The target was the restriction endonuclease type IV Mrr domain-containing protein from Candidatus Methanosuratincola.

Target sequence: MPPKLRGSGGWSGRAPTRGGSLRCPRSSRERRAVSSGPAFEGGYLMGLLKEVLERMERGIPAAGLVEGLCWKDFEGFAAEIFSENGFAVLRNLRFIAERRRYEIDVVAFQRPRAVLVDCKHWGMRAGKSSGIRDAAARQRLRAYHFEGKMVQIFPDAAEWGRASIIPVIVTLHQEAVTEHNGVFVVPIFKLNEFIDEVRCGIFDAKEVKLASLRRFQD

Starting minibinder sequence: MSNSTIIKVLIALFLGLMELKFKADQAEEKGDKKEKEKLEEKMEKLKEKMIKVIREFIKQEEKK

All structures and effects on binding were computed predictions, not measurements.

## Step 1: Glutamate 61 to arginine

Glu61, on the binder's second helix, rested against target Met46. In the model, mutating it to arginine appeared to leave binding no better or worse. Arg61 still touched Met46, suggesting that charge mattered little to this contact. The starting design remained the parent sequence, the base for the next mutation.

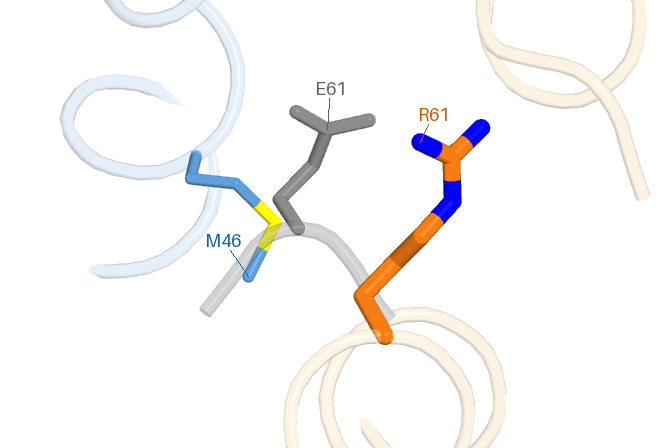
Glutamate 61 to arginine near target Met46, with the old binder overlaid on the new pose, the old side chain gray, the new one orange and target residues blue. Dashes in these pictures mark polar contacts in a single prediction; a bond that most other predictions lack is treated as absent in the text.

## Step 2: Glutamate 62 to aspartate

Binder Glu62 formed a salt bridge with target Lys50. The aspartate variant kept about the same predicted affinity and was not adopted. Its shorter side chain hardly reached Lys50, so the bridge probably contributed little.

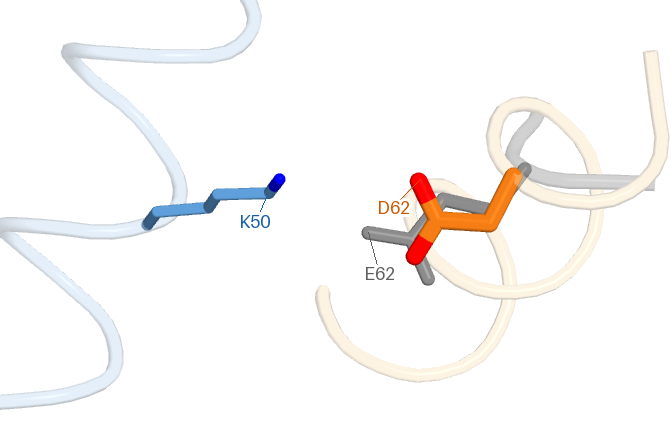
Glutamate 62 to aspartate beside target Lys50.

## Step 3: Isoleucine 51 to methionine

Ile51, on the binder's second helix, lay against target Leu53 and Met56. In silico, methionine did not appreciably alter affinity, and isoleucine stayed. Met51 kept both partners and reached target Glu57, but the first helix lost contacts with target Phe77 and Glu84, perhaps offsetting that addition.

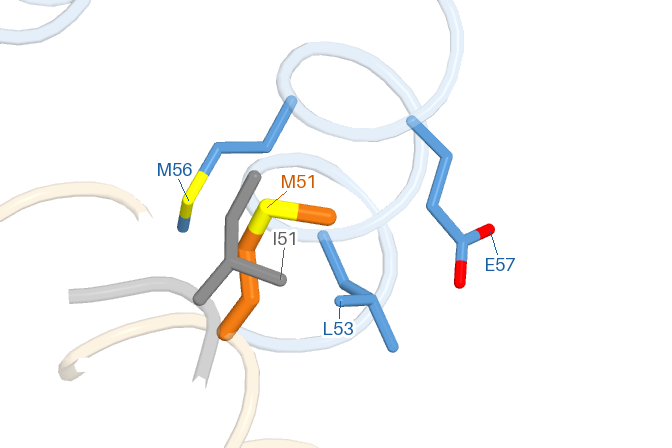
Isoleucine 51 to methionine with target Leu53, Met56 and Glu57.

## Step 4: Glutamine 26 to methionine

Gln26, on the binder's first helix, only grazed target Met124. Methionine, placed in the parent sequence, left predicted binding about where it was and was not kept. It too merely brushed Met124, probably lying too far out to bury its hydrophobic surface. Binder Asp25 lost its hydrogen bond to target His173 at no evident cost.

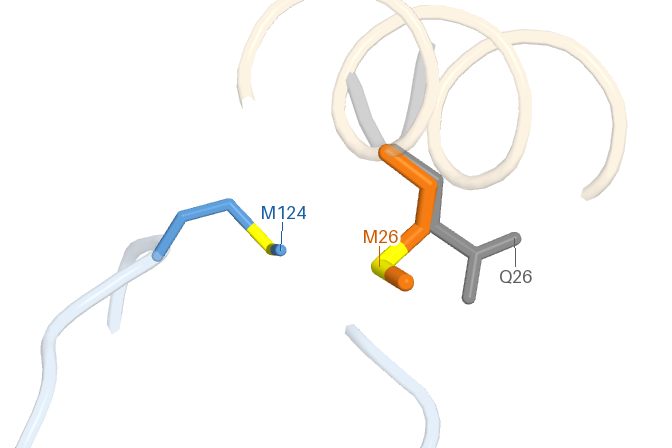
Glutamine 26 to methionine near target Met124.

## Step 5: Glutamate 19 to methionine

Glu19, on the binder's first helix, leaned on target Phe189. Here methionine lowered predicted binding and was dropped. Met19 found no lasting partner, and binder Leu15 lost touch with target Phe77 and Ile81. Glutamate may have helped seat this stretch of helix in a way that extra hydrophobicity could not replace.

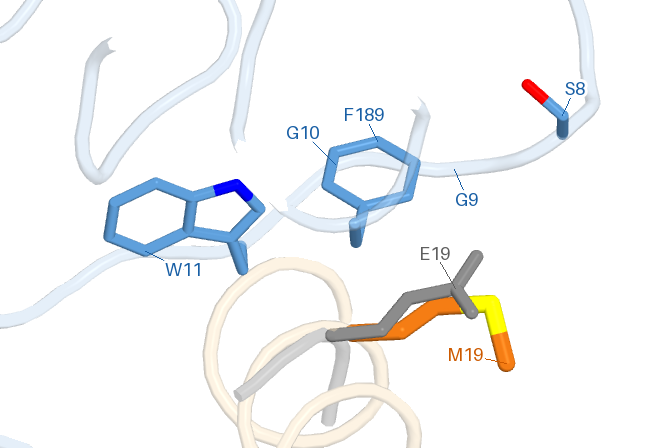
Glutamate 19 to methionine with target Trp11 and Phe189.

## Step 6: Lysine 47 to phenylalanine

Lys47, on the binder's second helix, touched target Met56 and Ala62 and hydrogen-bonded to the backbone of Ile60 in a target loop. With phenylalanine in place, the binder was predicted to bind far worse, so lysine stayed. The variant could not be placed reliably, leaving its contacts unknown. Plausibly, a bulky ring with no hydrogen-bond donor could not replace lysine's slender chain and amino tip.

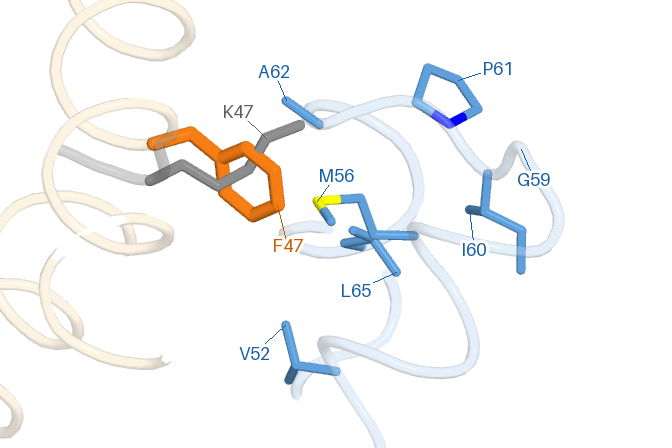
Lysine 47 to phenylalanine with target Met56, Ile60 and Ala62.

## Step 7: Isoleucine 7 to lysine

Ile7, early in the binder's first helix, contacted target Leu45 and Glu84. In the model, lysine appeared to leave the binder better at binding. Lys7 kept both contacts and formed salt bridges with target Glu80 and Glu84. Its hydrocarbon stem likely preserved the packing while its positive tip complemented the acidic patch. The mutation entered the parent sequence.

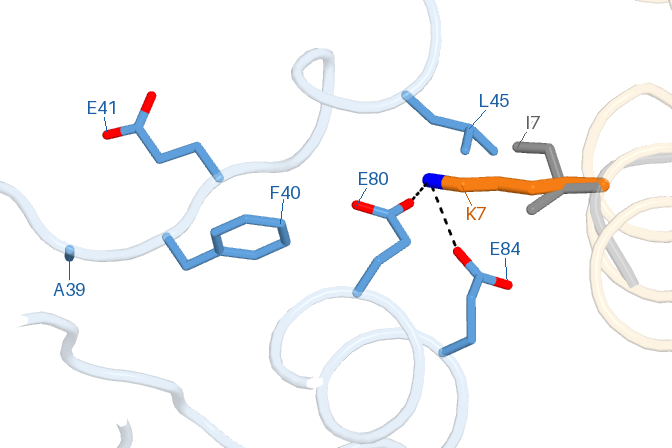
Isoleucine 7 to lysine with target Leu45, Glu80 and Glu84.

## Step 8: Phenylalanine 57 to leucine

In the new parent sequence, Phe57 on the second helix sat against target Leu45 and Leu49. The leucine variant roughly held its computed affinity and was not retained. Leu57 touched target Met46 instead, while binder Lys7 lost target Leu45. This hydrophobic surface seemed to accept either arrangement.

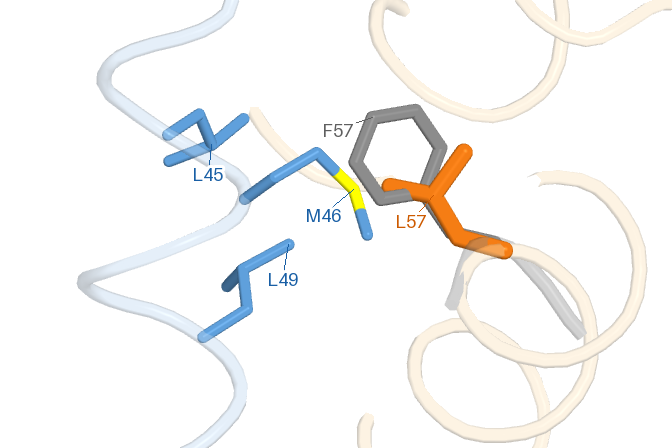
Phenylalanine 57 to leucine with target Leu45, Met46 and Leu49.

## Step 9: Glutamate 44 to methionine

Glu44, on the binder's second helix, hydrogen-bonded to the backbone of target Ala62. In silico, methionine lowered affinity, so glutamate stayed. Met44 made no persistent contact, and packing along the first helix shifted. The likely cost was the backbone hydrogen bond, which methionine is poorly equipped to make.

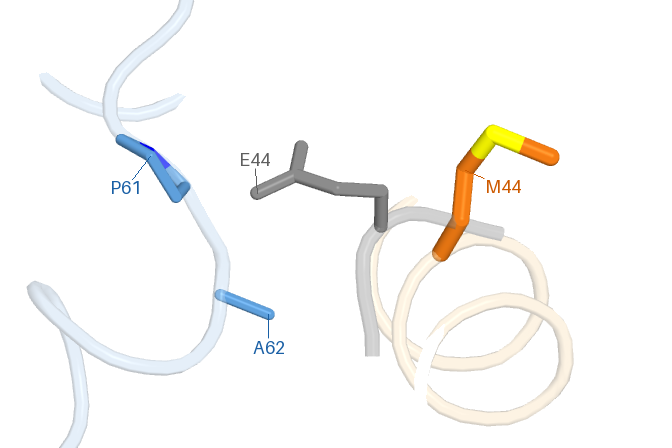
Glutamate 44 to methionine near target Pro61 and Ala62.

## Step 10: Isoleucine 11 to methionine

Ile11, on the binder's first helix, nestled against target Phe77 and Glu84. Placing methionine in the parent sequence shifted predicted binding unfavorably, and it was discarded. Met11 touched target Phe77, Glu80 and Ile81, but binder Phe14 lost target Leu49 and binder Leu15 lost target Phe189. The longer side chain may have unsettled its neighbors.

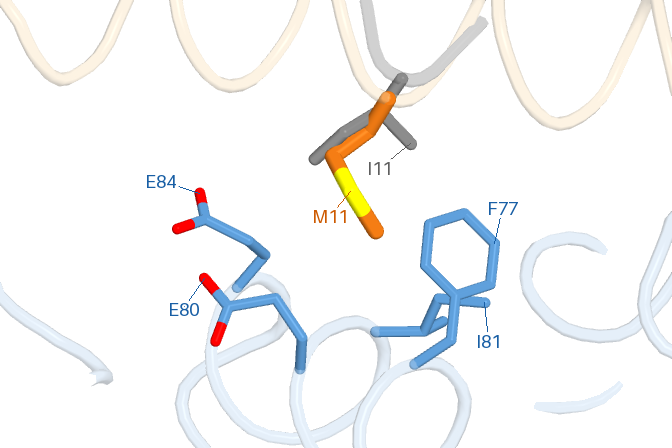
Isoleucine 11 to methionine with target Phe77, Glu80, Ile81 and Glu84.

## Step 11: Glutamate 29 to asparagine

Glu29, late in the binder's first helix, scarcely met target Met124. Here asparagine kept modelled binding about steady and was not carried forward. Its contact was just as faint, suggesting that little was at stake at this edge.

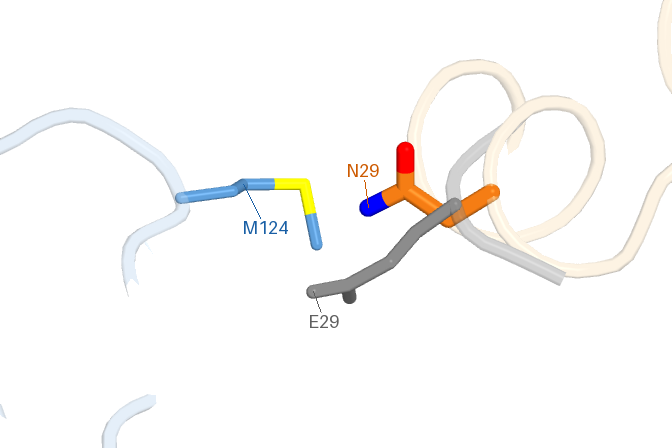
Glutamate 29 to asparagine near target Met124.

## Step 12: Isoleucine 11 to tyrosine

Binder Ile11, still against target Phe77 and Glu84, was next mutated to tyrosine. With the ring in place, the binder was expected to bind worse, and isoleucine stayed. Tyr11 kept both partners and added packing and a hydrogen bond with target Glu80, so the contacts did not explain the decline. Like methionine, tyrosine may have been too long for the site.

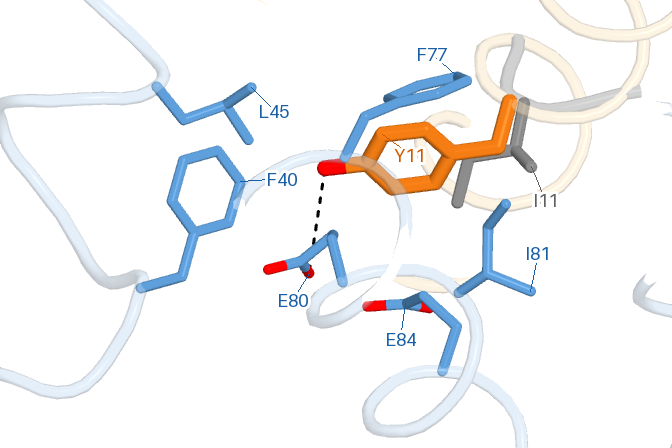
Isoleucine 11 to tyrosine with target Phe77, Glu80 and Glu84.

## Step 13: Methionine 18 to phenylalanine

Met18, midway along the binder's first helix, touched target Leu69 and Phe77. In the model, phenylalanine appeared to make the binder bind better. Phe18 kept those partners and added target Val66, Leu172 and Ile188, although binder Leu15 lost target Ile81. The broad, rigid ring probably filled this hydrophobic hollow more completely. It joined Lys7 in the parent sequence.

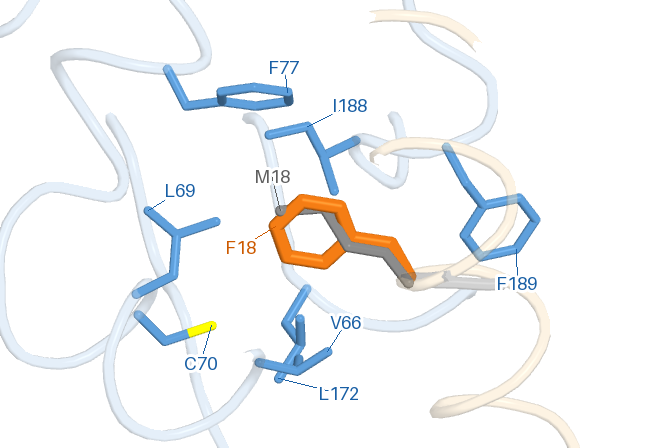
Methionine 18 to phenylalanine among target Val66, Leu69, Phe77, Leu172 and Ile188.

## Step 14: Lysine 21 to tyrosine

Lys21, on the binder's first helix, lay along target Ala63, Val66 and Glu67, forming a salt bridge with the last. The tyrosine variant gained predicted affinity and became the parent sequence. Tyr21 kept those partners, traded the bridge for a hydrogen bond and reached target Leu172 and His173. Among other shifts, binder Asp25 gained a salt bridge with target Arg125. The ring likely helped by widening the packing while retaining a polar link.

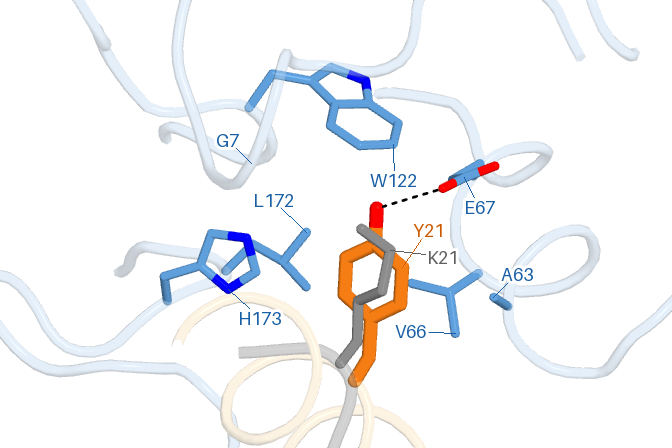
Lysine 21 to tyrosine among target Ala63, Val66, Glu67, Leu172 and His173.

## Step 15: Isoleucine 11 to leucine

Binder Ile11 now contacted target Phe77 and Glu80. Leucine, placed in the parent sequence, left computed binding essentially where it was and was not adopted. Leu11 touched target Glu80, Ile81 and Glu84, while binder Lys7 lost target Leu45. Set beside methionine and tyrosine, this suggested a preference for compact, branched hydrophobic side chains.

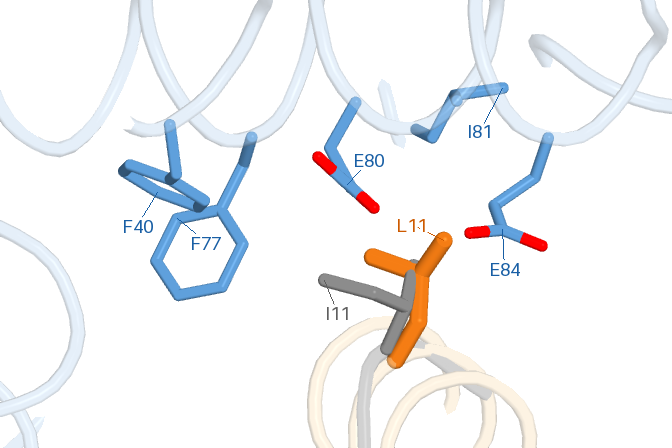
Isoleucine 11 to leucine with target Phe77, Glu80, Ile81 and Glu84.

## The final design and what the target favored

The best design combined isoleucine 7 to lysine, methionine 18 to phenylalanine and lysine 21 to tyrosine. It was predicted to bind far better than the starting design, with a confidently modelled interface.

Final sequence: MSNSTIKKVLIALFLGLFELYFKADQAEEKGDKKEKEKLEEKMEKLKEKMIKVIREFIKQEEKK

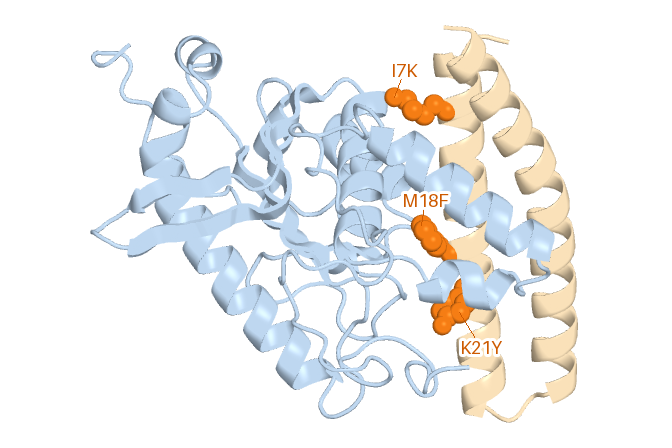
The final complex, with the target pale blue, the binder pale orange and the mutated side chains as orange spheres.

On the binder's first helix, the predictions favored aromatic side chains at positions 18 and 21: phenylalanine in the hollow around target Leu69, Phe77 and Ile188, and tyrosine where a ring could pack while hydrogen-bonding to target Glu67. They also favored a long, positive side chain at position 7, facing target Glu80, and isoleucine or leucine at position 11. On the second helix, they favored keeping Glu44 and Lys47, whose polar tips held the target's backbone at Ala62 and Ile60.

The predictions argued against replacing those backbone partners with hydrophobic residues, exchanging binder Glu19 for methionine, or lengthening the side chain at position 11. The mutations tried at binder positions 26, 29, 51, 57, 61 and 62 made little predicted difference.